Shaping a nanobody against a Methanobrevibacter protein

A lone tyrosine stands among the leucines and charged residues of a mostly helical site on our target, ABC-three component system middle component 6 from Methanobrevibacter. Every structure and outcome described here is a computer prediction, and none has been tested by experiment.

The target sequence is: MILPNKFLEEKDSLLYVGALLLDKLDVPSSVSELWNQVNDNKSVNNYERFIITLDMLYVLNLIELKNDKIRRINNDS

The starting binder, a nanobody, is: DVQLVESGGGLVQPGGSLRLSCAASESLANINQVAWYRQGPGEQRELVAVIYNGGLPGYADSVKGRFTISRDNAKNMVYLLMSNLRPEDTAVYYCNRIRRDPWGQGTQVTVSS

Predicted structure:
């Protein structure tokens, strides 16, 4: 019996927030620049979720940090 | 480069179900993420669901619990199963590798009694 469906739902929410952040990374952005673009989004909610989401994207190999800018990792290359 | 083609839209009554399909021209195994967007008349495209390589899904709050995204790498297909549809789900639905040109033509979903 899986009691903690909330934990699974929060993981799924971070996966959605990750896509919102990737959507904003058409142009590489610093952490603060990206935060300024998304800090009023209710799904992002707060800075801690934003940072955790960036960590998740990094672990999933979807973003990289180069020259103090966050960039999407493109599969086409 | 990679073409993503949407299909499966149609007219459906409130409370109904519909499955959208997204066919990829190249192997999905090499694509990190595919997302479904929707766009109502006069609105901006809204991200509604995403699926990452490995089958990890994410959903907007407005569709959570009603929509299911899945991928079948062997068939190069991504699906969006939409259940308990509401009039506000009416939109043109697009699949995309998250804001990458070119966008497909989309597939119209109309929820109306």
């Amino acid at each position: 019996m899986i009691l903690p469906n909330k934990f699974l739902e929060e993981k799924d929410s971070l996966l959605y927030v990750g896509a919102l952040l990737l959507d904003k990374l058409d142009v590489p952005s610093s952490v603060s620049e990206l935060w300024n673009q998304v800090n009023d989004n209710k799904s992002v909610n707060n800075y801690e979720r934003f940072i955790i989401t960036l960590d998740m994207l990094y672990v999933l190999n979807l973003i990289e940090l180069k020259n103090d800018k966050i960039r999407r990792i493109n599969n086409d290359s | 480069d990679v073409q993503l083609v949407e299909s499966g839209g149609g007219l459906v009554q409130p409370g109904g179900s519909l499955r959208l399909s997204c066919a990829a021209s190249e192997s999905l195994a090499n694509i990190n993420q595919v997302a479904w967007y929707r766009q109502g008349p006069g609105e901006q495209r809204e991200l509604v669901a995403v699926i990452y390589n490995g089958g990890l899904p994410g959903y907007a709050d407005s569709v959570k619990g009603r929509f299911t995204i899945s991928r079948d790498n062997a068939k190069n297909m991504v699906y969006l199963l939409m259940s308990n549809l509401r009039p506000e789900d009416t939109a043109v639905y697009y699949c995309n590798r998250i804001r990458r040109d070119p966008w497909g033509q989309g597939t119209q979903v109309t929820v109306s009694s």

Residues are numbered sequentially along each chain, without an antibody numbering scheme. At the start, the binder's framework residues L47 and A60 rest against that tyrosine, the target's Y16. Of the three binding loops, CDR1 meets target L62 and N75, CDR2 covers target L15 and A19, and CDR3 forms salt bridges with target D23 and D76. Each variant is made from the working design, meaning the best one so far.

What happens with N32→K in CDR1, where the asparagine touches target L62 and hydrogen-bonds to N75, together with Y59→M in CDR2, where the tyrosine only grazes target D12 and Y16? The variant is predicted to bind more tightly, and it becomes the working design. K32 lies against target L62 and N75 but lacks the old hydrogen bond, and M59 is as loosely engaged as the tyrosine. These contacts do not explain the gain, and neither mutation can be credited alone.

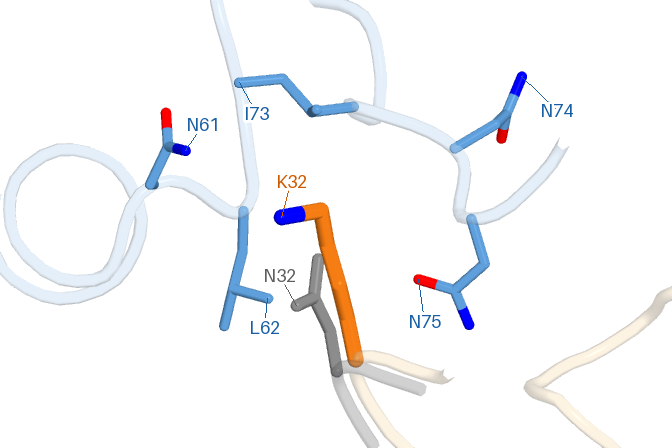
Binder N32→K is shown near target L62 and N75, with the old side chain gray, the new one orange and target residues blue. Here and below, any dashes link polar atoms that lie close in one sampled model; only those that persist from model to model count as bonds in the text.

Binder G58 in CDR2 skims target D12, L15 and Y16, while R97 in CDR3 has a salt bridge to target D76. How do G58→N and R97→Q fare together? By the model, this variant is far less likely to bind, and it has no reliable placement on the target. Losing the charge pair could be responsible, as could adding a side chain where glycine has none.

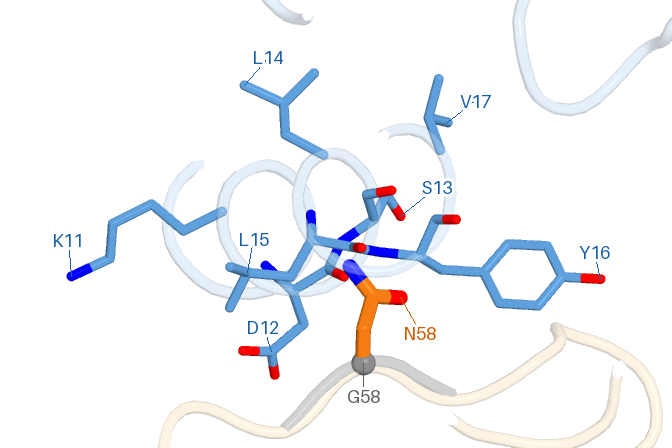
Binder G58→N is overlaid on the working design's pose, beside target D12, L15 and Y16.

What about G58→F at that same glycine, paired with L56→P, which replaces a CDR2 leucine resting on target L15? The predicted loss is large, and the model settles on no convincing complex. Proline restricts the backbone and phenylalanine needs much more room than glycine, so either might unseat the loop.

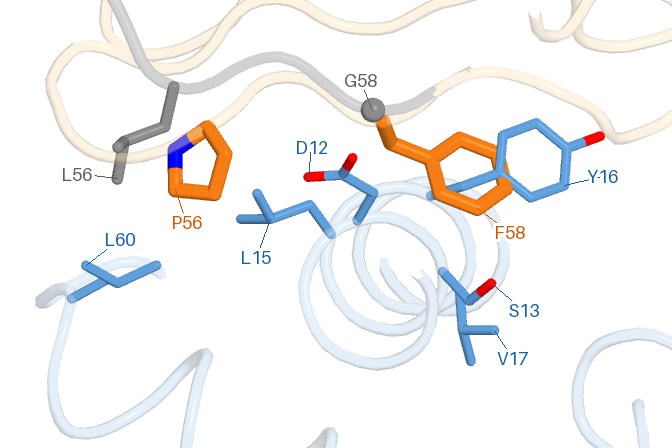
Binder G58→F and L56→P are overlaid on the working design's pose, near target L15, Y16 and L60.

The binder's M59 has only glancing contact with target D12 and Y16. What does M59→R do? It is predicted to boost binding and is carried forward. R59 forms a salt bridge and a backbone hydrogen bond with target D12, and binder R100 no longer sits close to the like charge of target R72. The likely reason for the gain is that a long, positive side chain gives the acidic D12 a partner.

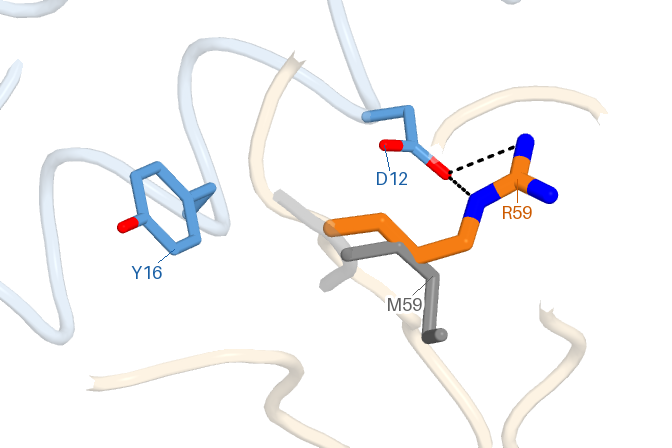
Binder M59→R appears with target D12 and Y16.

In the working design, K32 now touches target L62 and hydrogen-bonds to the backbone of target N61. What follows from K32→Y along with G58→L, at the glycine beside target Y16? Binding is predicted to be much weaker, with no trustworthy arrangement of the two proteins. The replacement of G58 is a recurring suspect, though the tyrosine may contribute.

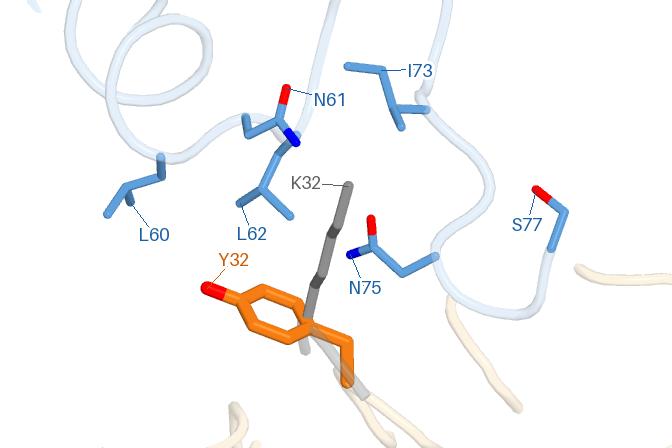
Binder K32→Y is drawn near target N61, L62 and N75.

Suppose both new residues are hydrophobic and in CDR2, with L56→F at the contact with target L15 and G58→I close by. How does the design respond? This pair is predicted to diminish binding sharply, and it leaves no dependable contacts to inspect. Isoleucine branches right beside the backbone and may not fit where glycine does, but its effect cannot be separated from that of the phenylalanine.

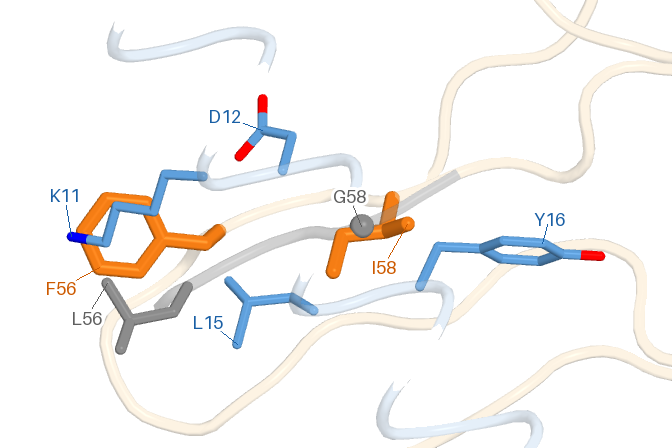
Binder L56→F and G58→I are shown with target K11, D12, L15 and Y16.

The binder's Y52, in CDR2, lies against target L15 and L62 and hydrogen-bonds to the backbone of L15 and A19. What is the effect of Y52→L alone? The variant is predicted to bind more weakly. L52 keeps only the contact with target L15, although binder V50 now also touches L15 and binder K64 hydrogen-bonds to target S13. Leucine probably fills this hydrophobic patch less fully than the ring does.

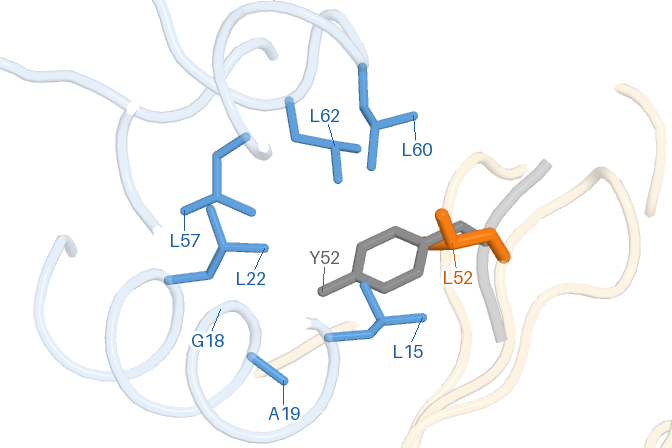
Binder Y52→L is shown among target L15, A19, L22 and L62.

In CDR3, I98 nestles against target A19, L22 and D23 and makes a backbone hydrogen bond with target R72. What comes of introducing a charge with I98→D? Predicted binding is about the same, and the working design keeps isoleucine. D98 retains the backbone bond and touches target L22 and R72, but it sits near the like charge of D23, and binder R97 loses its salt bridge to target D76. The preserved bond and the positive R72 nearby may offset those costs.

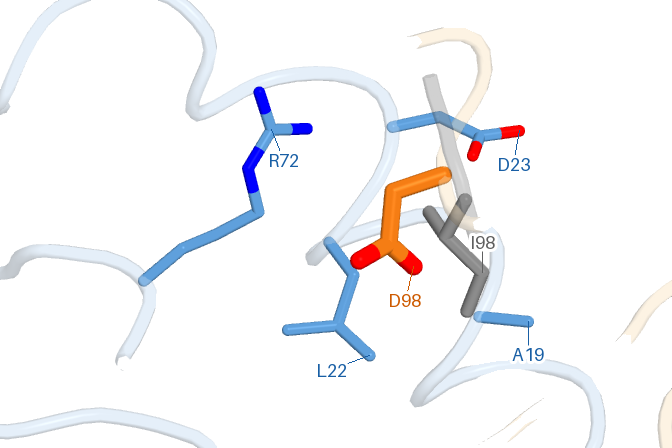
Binder I98→D appears beside target A19, L22, D23 and R72.

Binder Y52 and L56 both lean on target L15. Where do Y52→V and L56→N take the design? The result is a predicted loss. V52 touches only target L15, while N56 turns to target K11 and hydrogen-bonds to it. That polar contact apparently cannot make up for thinner coverage of the target's leucines.

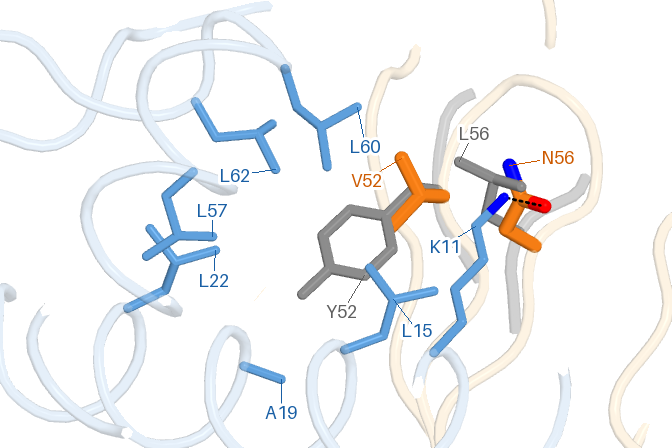
Binder Y52→V and L56→N are drawn with target K11, L15 and L62.

How about Y52→I, replacing the ring against target L15 and L62, with I98→K, replacing the isoleucine against target A19, L22 and D23? The model makes this variant less likely to bind. I52 reaches only target L62, and binder L56 comes away from target L15. K98 leaves the helix to touch target R72 and hydrogen-bond to N74. Both mutations give up hydrophobic contact, so either may account for the result.

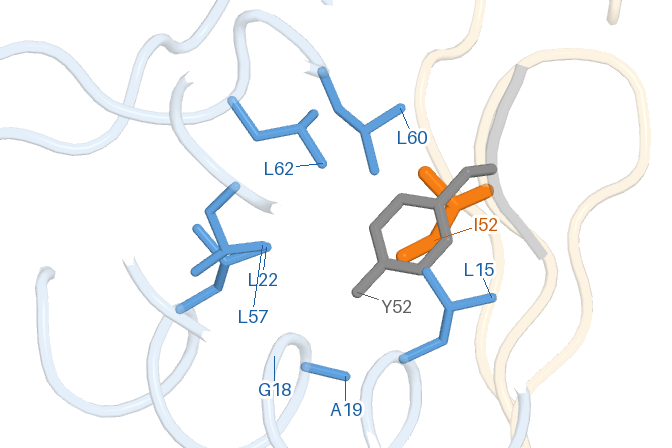
Binder Y52→I is shown near target L15, A19, L22 and L62.

Binder G58 just brushes the acidic target D12, along with L15 and Y16. What does G58→R do by itself? It brings a large predicted loss, and the model cannot place the binder with any certainty. Here the glycine's replacement is the only possible cause. Since the variants with asparagine, phenylalanine, leucine and isoleucine behave alike, the position probably lacks room for such side chains or needs a backbone shape that glycine allows.

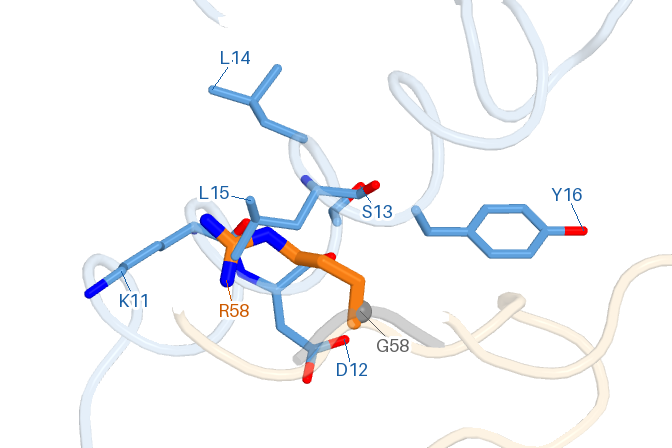
Binder G58→R is overlaid on the working design's pose, next to target D12, L15 and Y16.

What if the CDR2 arginine changes places, through L56→R at the contact with target L15 and R59→N at the salt bridge with target D12? Weaker binding is predicted. R56 scarcely reaches target L15 and L60, and N59 only grazes D12 and Y16. The loop's net charge is unchanged, which suggests that a positive charge is useful only where it meets a partner, though the lost leucine contact may also matter.

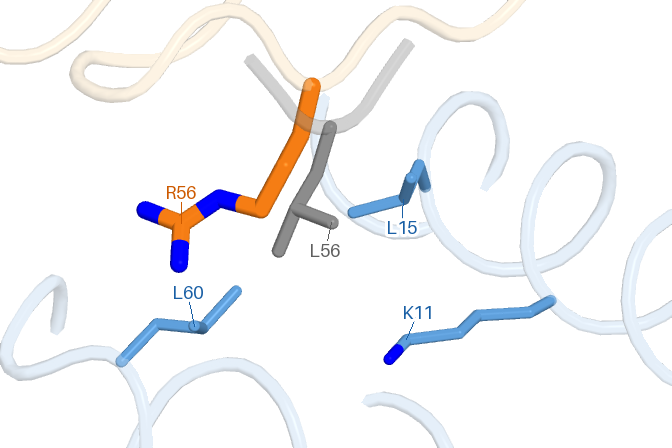
Binder L56→R appears with target K11, L15 and L60.

Y52→F removes the hydroxyl from the tyrosine that hydrogen-bonds to the target backbone at L15 and A19, and G55→D alters a CDR2 residue with no lasting target contact. What do they do together? They are predicted to boost binding, and both enter the working design. F52 rests against target A19 and L22 as well as L15 and L62, while D55 makes no stable contact. Binder L56 also reaches target L60, and R97 gains a backbone hydrogen bond with target R72. A wholly nonpolar ring plausibly suits this patch better, although an indirect effect of D55 cannot be excluded.

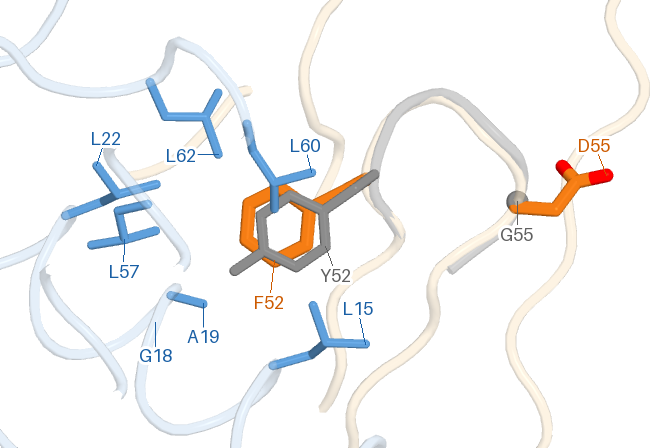
Binder Y52→F and G55→D are shown with target L15, A19, L22 and L62.

The binder's I31, in CDR1, has no consistent contact with the target. Does I31→K make a difference? It is predicted to diminish binding. K31 reaches target D76, though without a salt bridge, and binder L56 loses its contact with target L60. The contacts offer no clear explanation, but the isoleucine may help hold the loop in shape.

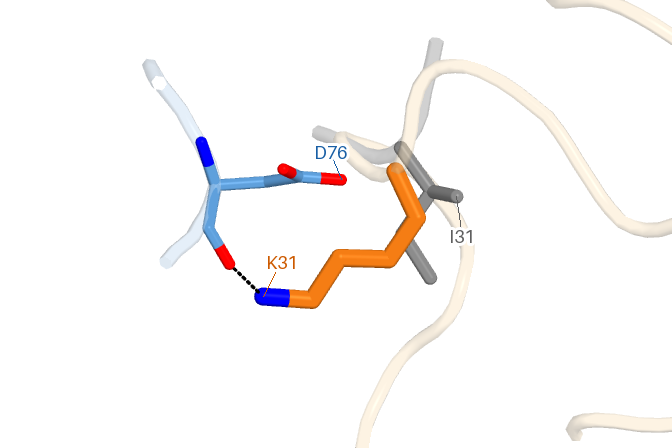
Binder I31→K is drawn beside target D76.

F52 now spans target L15, A19, L22 and L62, and I98 meets target A19, L22, D23 and R72. How do F52→L and I98→L compare? This variant is less likely to bind, by the model. L52 keeps target L15 and L62, while L98 keeps L22, R72 and the backbone bond. Neither touches A19 any longer, suggesting that shape matters here as well as hydrophobicity.

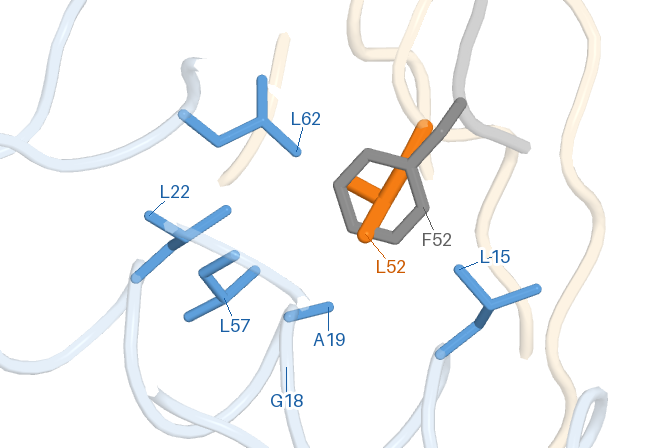
Binder F52→L appears among target L15, A19, L22 and L62.

What about K32→A, shortening the lysine that meets target N61 and L62, with F52→H, putting a different ring on the patch around target L15 and L22? The variant is predicted to bind far more weakly. A32 has no lasting hold on the target. H52 hydrogen-bonds to the backbone of target L15 but misses L22, and the hydrogen bonds from binder Y37 to target D23 and from binder R97 to target R72 disappear. The lost CDR1 contact and the smaller, more polar ring could both contribute.

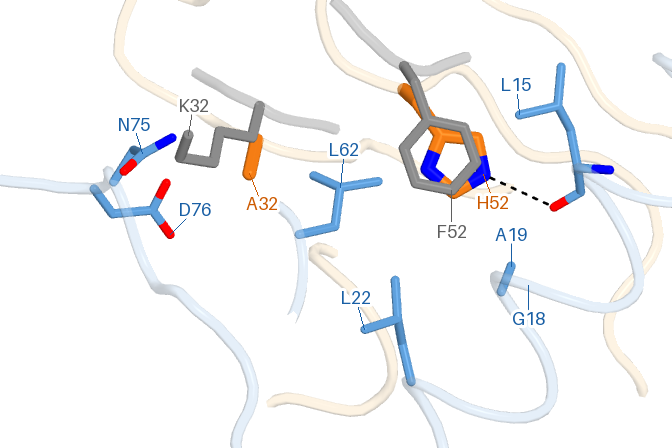
Binder F52→H and K32→A are shown near target L15, A19, L22, L62 and N75.

Binder V50 in CDR2 sits on target A19, which I98 also touches. What results from V50→R with I98→L? The predicted loss is large, and no credible bound structure emerges. A long, charged arginine probably fits poorly where valine meets alanine. The earlier variant containing I98→L still docks, which points toward V50→R without isolating it.

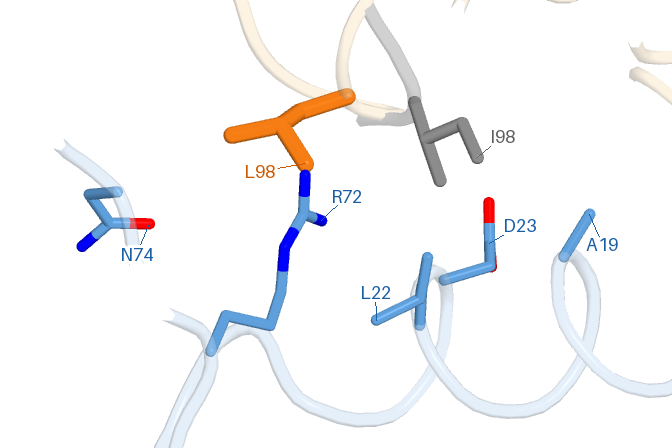
Binder I98→L is overlaid on the working design's pose, near target A19, L22, D23 and R72.

The best design overall carries N32→K, Y52→F, G55→D and Y59→R, the last by way of methionine. It is predicted to bind far more tightly than the starting nanobody, and the model is confident of its interface.

Its sequence is: DVQLVESGGGLVQPGGSLRLSCAASESLANIKQVAWYRQGPGEQRELVAVIFNGDLPGRADSVKGRFTISRDNAKNMVYLLMSNLRPEDTAVYYCNRIRRDPWGQGTQVTVSS

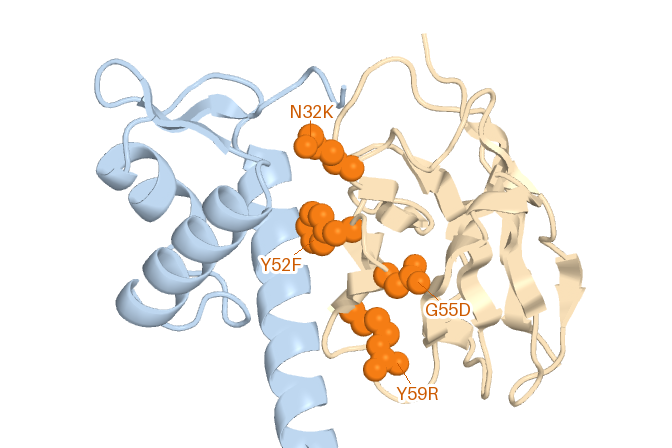
The whole final complex is shown with the target pale blue, the binder pale orange and the side chains that differ from the start as orange spheres.

For this target, the predictions favor a close-fitting hydrophobic center. Binder position 52 does best with a large aromatic ring, phenylalanine in the best design, against target L15, A19, L22 and L62. Around it, binder V50 covers target A19, L56 covers target L15 and L60, and the unvaried L47 and A60 hold target Y16. Binder I98 adds packing and a backbone bond to target R72, though aspartate does about as well there.

At the rim, the predictions favor positive side chains with specific partners: binder R59 with target D12, R99 with target D23 and R97 with target D76, although only R59 is tested alone. Binder K32 supplies a hydrogen bond to the backbone of target N61, and binder Y37 supplies one to target D23. The predictions argue against aliphatic or smaller polar residues at binder position 52, lysine at 31, and probably arginine at 50 or the loss of leucine at 56. Most consistently, they favor keeping glycine at 58, even though it hardly touches the target.